Antibody substitutions at the Gll1679 interface

The target is the bacterial protein Gll1679: MSSFVLDCSIAICWCIEDEATPQTDALLERLRDEGAIVPPLWYFELGNVLLQAERRGRLNAAQVSARLGLIAELPISSDEGRAARALHETLLLARGEKLTLYDAAYLELAMRRALPIATKDSALRAAALRVGVDVLPP

The starting binder is an antibody Fv: VH: EVKLVESGGGLVKPGGSLKLSCAASGFTISNAVMSWVRQTADKRLEWVASIRYNGSISYSGSVKGRFTISRDIARNILYLQMSSLRSEDTAMYYCAREGSDFVWFGYWGQGTLVTVSA VL: DVVVTQTPLSLPVSLGDQASISCRSSQSLFDSRLNNNLEWYLQKPGQSPKLLIYKVSNRASGVPDRFSGSGSGTDFTLKISRVEAEDLGVYYCFQEYQGTLTFGGGTKLEIK

This is the structural model for those sequences.
């Protein structure tokens, strides 16, 4: 069971210690206790963040592997088999809220599952509030 | 509070050398990507050089072979050693630190002016 | 090499007007969430540049919501819905593509 939709902008704070805040630390504990759900694109976004950190010399390859191992142990569920079927709703939402399709994928999932969304992305936070999706951290 | 203070600018003749310093406070200089960015009199901005967490370095093509970026981690200072200076190198030189979410230039110093004039 | 073209070079406005600044890249910056390092900076008179927008559309801390960024591929736009006196200065777009770091030429926002 999942208690919120997890945007990659929050997960960055757990993989890269200098990005952590008390609020994102609290969300990690909630994740451990209650789980989170993500759209499938989340895994590519996380991979890209870790690759950027490696290219900047912030993490080496062993540290990237360690971060992936830690993430694999967290109770994060993927929205399996739903991306293609949700595409129409996601497009409508992207148009209506003036979001990228990728941002809209997170918001569509949150709306369909009636869950809050955890994100630091300002456009996504604003759109979530407009459509009645609670945003974490508040 | 992150703070960057540049120094070492001045007037120098073509072909000359100058070493710029950037005193950093509020963070450890090896825990961020650090960059030099310059601004010419026409207000154009140009990236000059960056040094990464692990010490790897990149230069713009316009300065490669003439400039050397380095840092003294113990003193928390970023340097730019400039050699074979040309009139085109006349600019305000800014020290910059990466920001959150891989922002390239989240923090900027006040700049130090380098004038290359015959 | 990446060429970043910013238009207009000068943008005279009246206070309260909407302003729009264009940034065009010679290389596509597809995917604002995966590989897009498109940033906007503002340099007010007498000051150093400051971050305004990052990853195409995200406002930096303290940036008013009258600023919005948009675009994809090669074409990006910064909009100011109602220009205030504190918005005057030079705006720069900036991008990173495969390790190449490039600023646009700047757009001076000034009062008519």
């Amino acid at each position: 069971m999942s208690s919120f939709v997890l945007d990659c902008s929050i997960a960055i704070c757990w993989c890269i210690e200098d990005e952590a805040t008390p609020q994102t630390d609290a969300l990690l504990e909630r994740l451990r206790d209650e789980g989170a759900i993500v759209p499938p694109l989340w895994y590519f976004e996380l991979g890209n963040v870790l690759l950027q950190a490696e290219r900047r010399g912030r993490l080496n390859a062993a540290q990237v592997s360690a971060r992936l191992g830690l993430i694999a142990e967290l109770p994060i569920s993927s929205d399996e088999g739903r991306a293609a079927r949700a595409l129409h709703e996601t497009l409508l939402l992207a148009r209506g809220e003036k979001l990228t399709l990728y941002d809209a994928a997170y918001l569509e999932l949150a709306m369909r599952r009636a869950l809050p969304i955890a994100t630091k992305d300002s456009a996504l936070r604003a759109a979530a509030l407009r459509v009645g999706v609670d945003v974490l951290p508040p | 509070e992150v703070k960057l203070v540049e120094s070492g600018g001045g007037l120098v003749k073509p072909g000359g050398s100058l070493k710029l310093s950037c005193a950093a406070s509020g963070f450890t200089i090896s825990n961020a990507v650090m960059s030099w960015v310059r601004q010419t009199a026409d207000k154009r901005l140009e990236w000059v050089a960056s040094i990464r967490y692990n010490g790897s370095i990149s230069y713009s093509g316009s300065v490669k072979g003439r400039f050397t970026i380095s840092r003294d981690i113990a003193r928390n200072i970023l340097y730019l050693q400039m050699s074979s200076l040309r009139s085109e190198d006349t600019a305000m030189y800014y020290c910059a630190r990466e920001g959150s979410d891989f922002v390239w230039f989240g923090y900027w110093g006040q700049g130090t002016l380098v004038t290359v004039s015959a | 090499d990446v060429v970043v073209t910013q238009t207009p070079l000068s943008l005279p406005v009246s206070l309260g007007d909407q302003a729009s600044i264009s940034c065009r890249s010679s290389q596509s910056l597809f995917d604002s969430r995966l590989n897009n390092n498109l940033e906007w900076y503002l340099q007010k008179p007498g000051q150093s540049p400051k971050l305004l927008i990052y990853k195409v559309s995200n406002r930096a801390s303290g940036v008013p919501d009258r600023f919005s960024g948009s675009g994809s591929g090669t074409d990006f736009t910064l909009k100011i819905s109602r220009v205030e006196a504190e918005d005057l200065g030079v705006y720069y777009c900036f991008q990173e593509y495969q390790g190449t770091l490039t600023f646009g030429g700047g757009t001076k926002l000034e009062i008519k």

The site is largely helical. Target Arg56 ends a helix, followed by Gly57 and Arg58 in a loop, and the surrounding surface includes Asp18, Glu19, Glu45 and the stretch from Lys120 to Ala123. Binder residues carry H: or L: for the heavy or light chain and are numbered sequentially along each; unprefixed residues belong to the target. Every structure and verdict on binding here is computed, not measured.

Round 1 tries H:E98A + H:S100H, and predicted affinity is far lower. In the starting design, H:Glu98 of CDR-H3 forms a salt bridge with Arg56, while H:Ser100 only grazes Glu19. Alanine cannot pair with arginine, a plausible cost, but the variant cannot be placed reliably on the target and the substitutions are not separated. The starting design remains the incumbent.

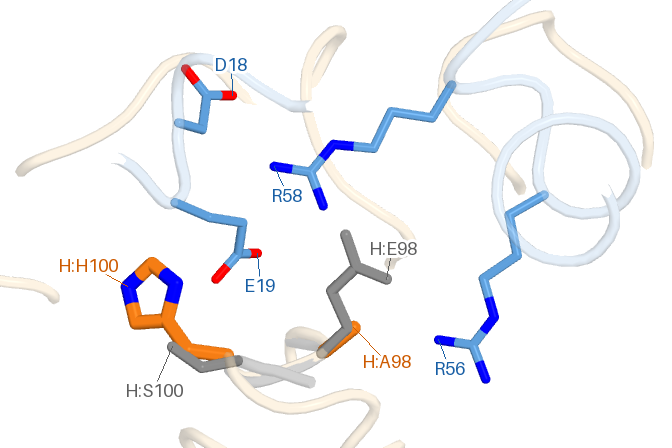
H:E98A + H:S100H laid onto the earlier pose, with old side chains gray, new ones orange, and target Asp18, Glu19, Arg56 and Arg58 blue. Each close-up shows one of several predicted models, with close polar atoms joined by dashes; the discussion ignores those that don't recur across predictions.

In round 2, H:V33K + H:R52D + H:V103T is predicted to destabilize the complex severely and is dropped. H:Val33 in CDR-H1 and H:Arg52 in CDR-H2 rest against Arg56, which H:Val103 in CDR-H3 just brushes. No dependable pose emerges, so repulsion between the new lysine and Arg56 is only a possible cause.

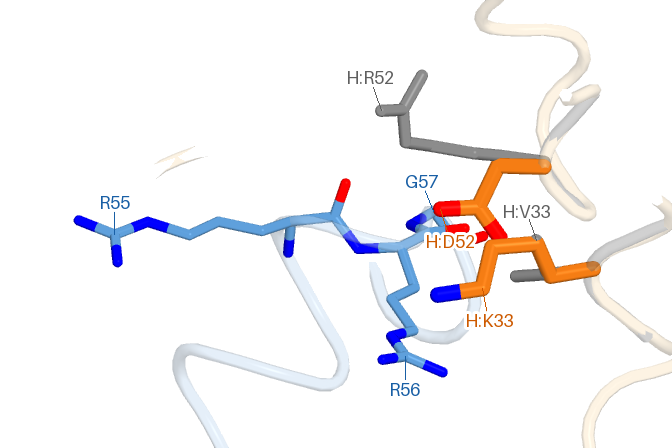
H:V33K + H:R52D laid onto the earlier pose, beside target Arg55, Arg56 and Gly57.

Round 3, H:E98W + H:F102D, is predicted to bind much more weakly. The incumbent's H:Phe102, in CDR-H3, lies against Val49, Gln52, Ala53 and Arg56, and its backbone hydrogen-bonds to Arg56. Aspartate seems poorly suited to that partly nonpolar helix face, and tryptophan cannot replace the H:Glu98 salt bridge. The variant's placement is uncertain, and it is discarded.

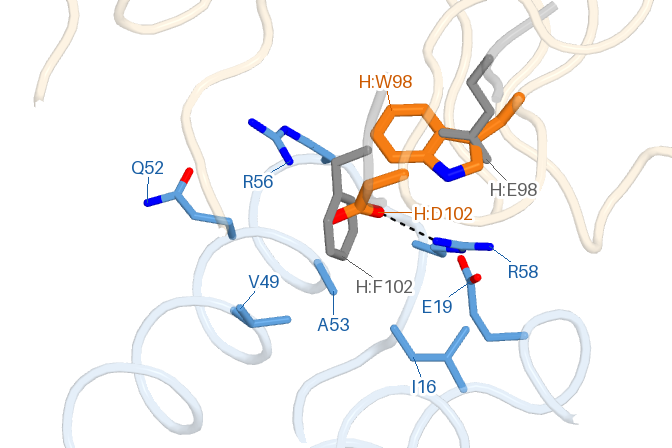
H:E98W + H:F102D with target Val49, Gln52, Ala53, Arg56 and Arg58.

With H:R52Y + H:Y53R + H:S100G in round 4, predicted affinity is essentially unchanged, although the antibody sits differently. In the incumbent, H:Tyr53 of CDR-H2 covers Arg56 through Arg58, hydrogen-bonds to Arg58 and pairs backbone to backbone with Arg56. In the variant, H:Arg53 meets Gly96 instead. H:Tyr52 contacts Glu97 and Lys98 and hydrogen-bonds to Arg130, while the H:Gly100 backbone bonds to Lys98. The shift makes this a poor guide to the original site, and the incumbent stays.

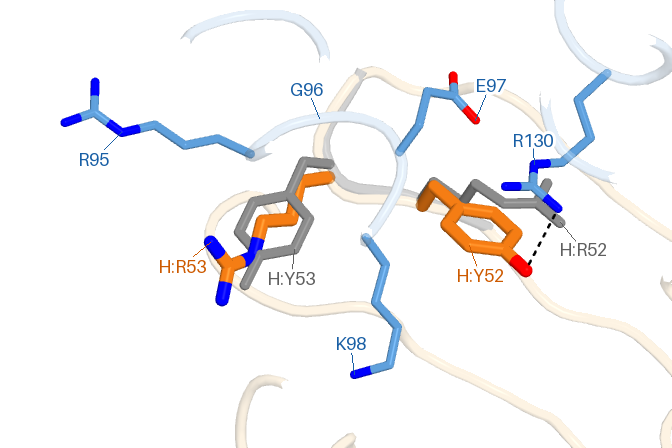
H:R52Y + H:Y53R with the old binder laid onto the new pose, near target Gly96, Glu97, Lys98 and Arg130.

Round 5 brings H:S100E + H:F102D, which is predicted to destabilize the complex greatly and is not kept. It removes the ring from the target helix and adds an acid where serine skims Glu19. Lost packing and charge repulsion could both contribute, but there is no trustworthy pose to check.

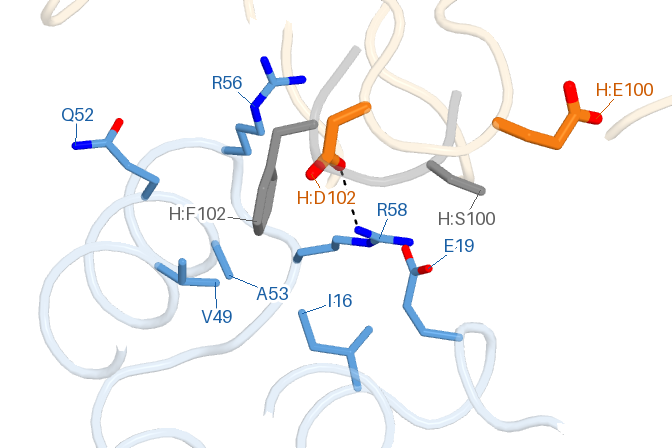
H:S100E + H:F102D with target Glu19, Val49, Gln52, Ala53 and Arg56.

For round 6, H:Y53F + H:F102Y + L:D31S, predicted affinity is far lower. A hydroxyl is removed beside Arg58 and another added against the helix, where it may be hard to bury. L:Asp31 in CDR-L1 has only a marginal contact with target Tyr102 to lose. The variant has no reliable placement, the cause is unresolved, and the incumbent stands.

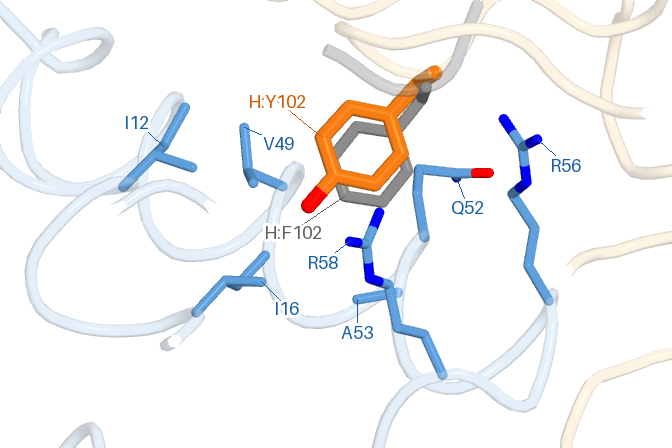
H:F102Y among target Ile12, Ile16, Val49, Gln52, Ala53 and Arg56.

Round 7, H:R52Y + L:R33S, is predicted to bind more tightly and becomes the incumbent. H:Tyr52 keeps the contact with Arg56, and a neutral aromatic ring may suit that cation better than another arginine does. In CDR-L1, however, L:Ser33 makes no lasting contact, giving up salt bridges to Asp7, Glu45 and Asp103 and packing against Tyr102 and Tyr106. The backbone hydrogen bond from L:Leu34 to Asn48 also disappears. The contacts alone do not explain the gain.

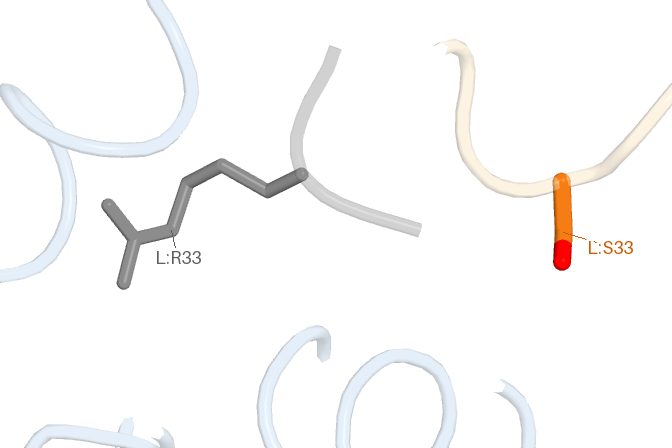
L:R33S with the old binder laid onto the new pose and no target residue near enough to draw.

In round 8, H:S30N + H:S100R is predicted to stabilize the complex, and both substitutions carry forward. H:Ser100 has no persistent partner, whereas H:Arg100 forms a salt bridge with Glu19 and hydrogen-bonds to the backbones of Asp18 and Glu19, despite approaching the positive Lys120. The L:Arg59 backbone also gains a bond to Ser122. H:Asn30, like the serine before it, stays off the target, so arginine meeting the acidic patch is the likelier cause.

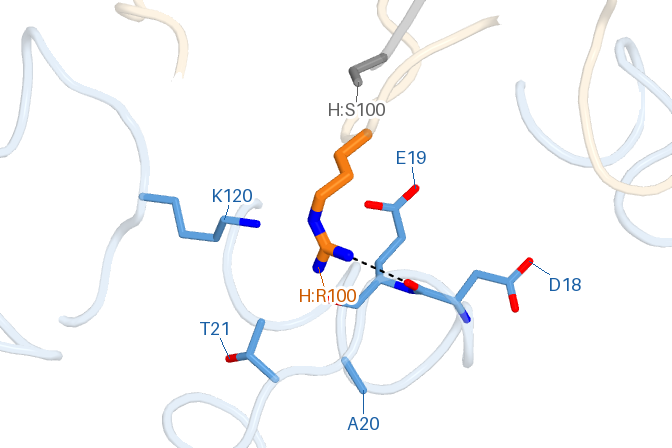
H:S100R with target Asp18, Glu19, Ala20, Thr21 and Lys120.

Round 9 tests H:R100S + H:W104R, and predicted affinity is lower than the new incumbent's. Serine gives up the acidic patch, while H:Arg104 puts a positive charge beside Arg56 in place of tryptophan packing. L:Glu96 gains a salt bridge to Arg56, but the bridge from H:Asp101 to Lys120 goes, along with CDR-L2 contacts to Asp121 and Ser122. Either substitution could be responsible, and neither is kept.

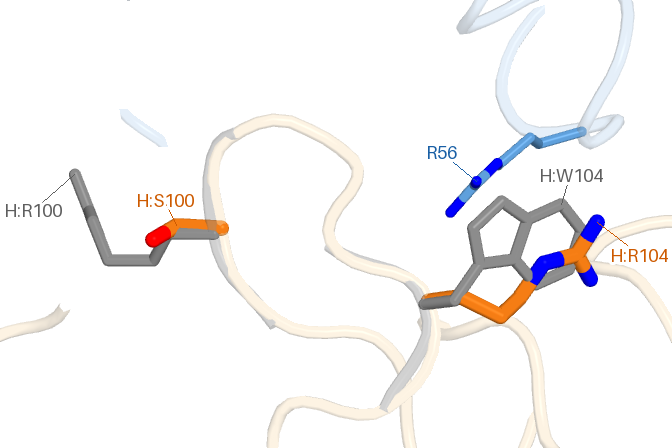
H:R100S + H:W104R with target Arg56, the old binder laid onto the new pose.

Round 10, H:R100H + L:N35Y + L:S57L, is predicted to bind more weakly and is set aside. The larger light-chain side chains turn glancing contacts into packing, L:Tyr35 against Asn48 and Gln52, and L:Leu57 against Ala123. But the shorter, mostly neutral H:His100 scarcely reaches Glu19, and H:Asp101 again loses Lys120. These polar losses appear to outweigh the added packing.

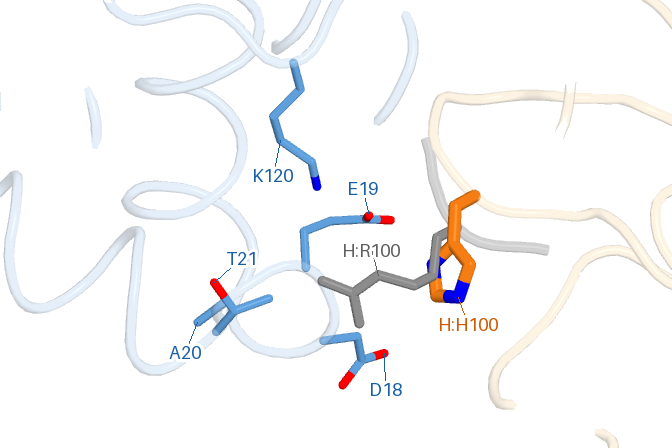
H:R100H with target Asp18, Glu19, Ala20, Thr21 and Lys120.

In round 11, H:A32F + H:Y53G + H:I57T leaves predicted affinity about level, so the incumbent holds. H:Gly53 keeps the backbone bond to Arg56 but gives up the tyrosine's packing and its bond to Arg58. In CDR-H1, H:Phe32 reaches Asp18 and Arg58, which alanine does not, so one ring may compensate for the other. Neither H:Ile57 nor H:Thr57 engages the target.

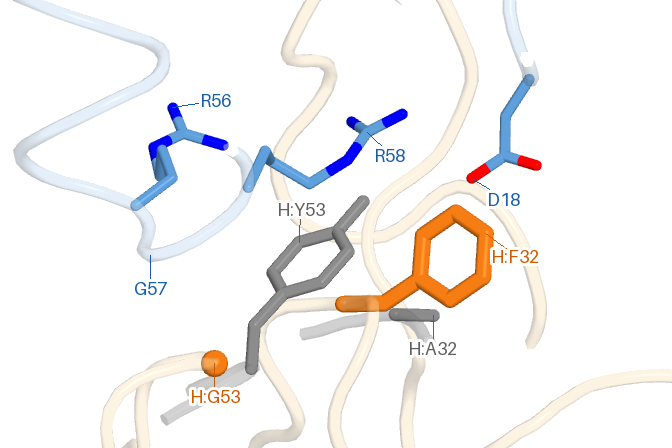
H:A32F + H:Y53G with target Asp18, Arg56, Gly57 and Arg58.

Round 12 tries H:A32F + L:S32F, which is predicted to destabilize the complex and is dropped. With H:Tyr53 present, H:Phe32 only brushes Asp18, perhaps because the rings compete for room near Arg58. L:Phe32, like the serine it replaces, finds no consistent partner. The contacts offer no clear reason for the loss.

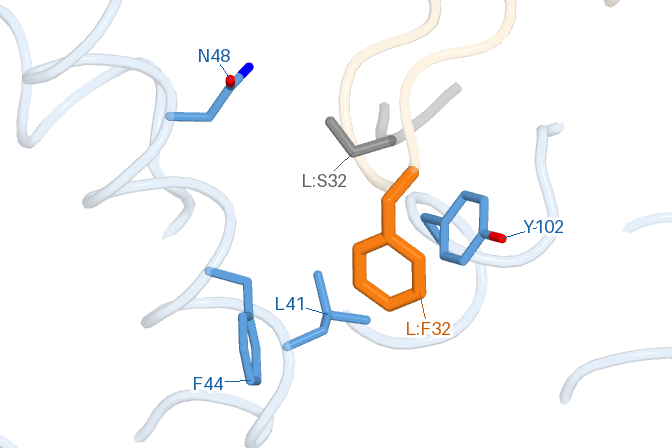
L:S32F with target Leu41, Phe44, Asn48 and Tyr102.

With H:Y53Q + H:V103T in round 13, the design is predicted to bind far more weakly than the incumbent, which stays. H:Gln53 retains the backbone bond and touches Gly57 and Arg58, but loses packing against Arg56 and the hydrogen bond to Arg58. H:Thr103 grazes Arg56 just as valine does. These modest changes do not fully explain so large a drop, and threonine might also disturb CDR-H3.

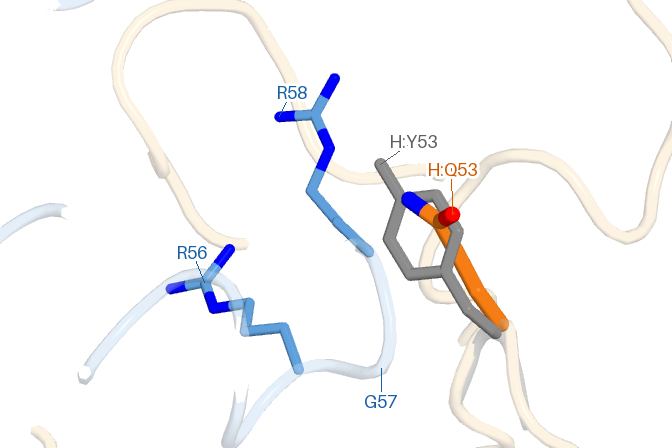
H:Y53Q with target Arg56, Gly57 and Arg58.

Round 14, H:Y53F + H:D101E, lowers predicted affinity and is not adopted. H:Phe53 preserves the packing and backbone bond but lacks the hydroxyl to bond with Arg58. H:Glu101 matches the aspartate, with a salt bridge to Lys120 and a backbone bond to the like-charged Glu19. The missing hydroxyl is the visible difference, though the longer acid may also carry a cost.

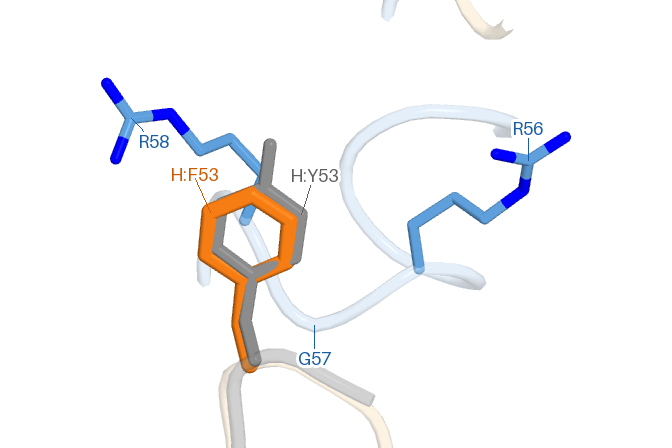
H:Y53F with target Arg56, Gly57 and Arg58.

In round 15, H:I29N + H:A32F + H:Y53G is predicted to bind far more tightly and replaces the incumbent. H:Phe32 again lies against Asp18 and Arg58, and H:Gly53 keeps only the backbone bond. H:Asn29 hydrogen-bonds to Asp18, where isoleucine has no partner. H:Asn31 now contacts Arg58 and bonds to its backbone, H:Phe102 trades Val49 for Ile12, and H:Arg100 no longer sits close to Lys120. Round 11 differs only in having H:I57T instead of H:I29N, which suggests that the asparagine matters in this combination, although a hidden cost of H:I57T cannot be excluded.

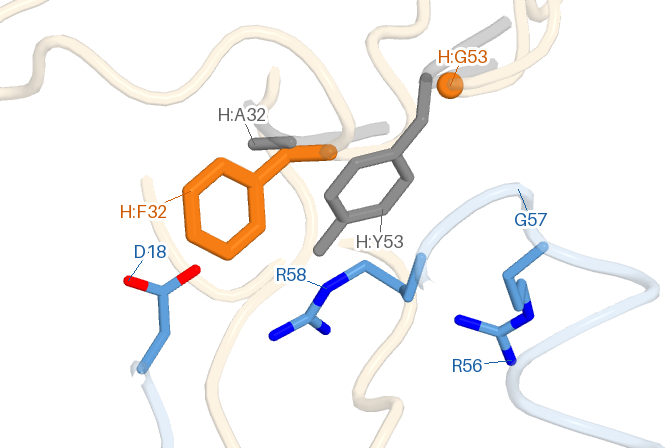
H:A32F + H:Y53G beside target Asp18, Arg56, Gly57 and Arg58.

The best design combines rounds 7, 8 and 15, with a confidently modelled interface and predicted affinity far above the starting design's: VH: EVKLVESGGGLVKPGGSLKLSCAASGFTNNNFVMSWVRQTADKRLEWVASIYGNGSISYSGSVKGRFTISRDIARNILYLQMSSLRSEDTAMYYCAREGRDFVWFGYWGQGTLVTVSA VL: DVVVTQTPLSLPVSLGDQASISCRSSQSLFDSSLNNNLEWYLQKPGQSPKLLIYKVSNRASGVPDRFSGSGSGTDFTLKISRVEAEDLGVYYCFQEYQGTLTFGGGTKLEIK

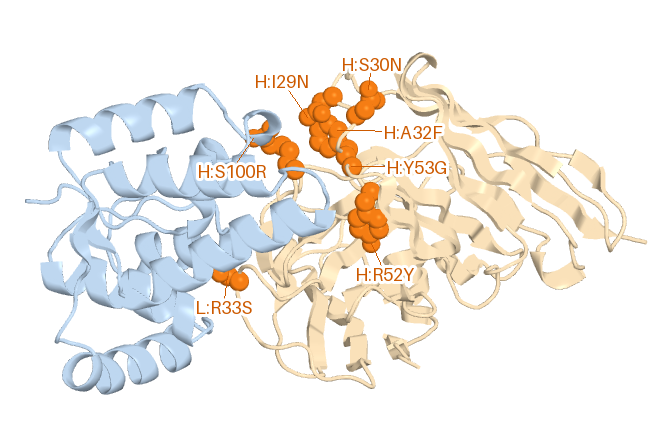
The final complex, with the target pale blue, the binder pale orange and side chains that differ from the start as orange spheres.

The predictions favor a binder that surrounds Arg56 with nonpolar and aromatic side chains (H:Val33, H:Tyr52, H:Phe102 and H:Trp104) and supplies an acid, H:Glu98, to pair with Arg56 and Arg58. They also favor a long, basic hydrogen-bond donor, H:Arg100, at Glu19 and an acid, H:Asp101, at Lys120. Around Asp18 and Arg58, the preferred arrangement combines polar H:Asn29 and H:Asn31 with aromatic H:Phe32, while small H:Gly53 holds the backbone of Arg56. The light chain adds L:Leu34 and L:Asn35 at Glu45 and Asn48, and L:Asn58 and L:Arg59 around Ser122; the L:Arg33 salt bridges appear dispensable.

Because the substitutions come in groups, the cautions are inferences. The predictions argue against adding positive charge beside Arg56, removing H:Glu98, making H:Phe102 more polar, shortening H:Arg100, or replacing H:Tyr53 without giving Arg58 another partner.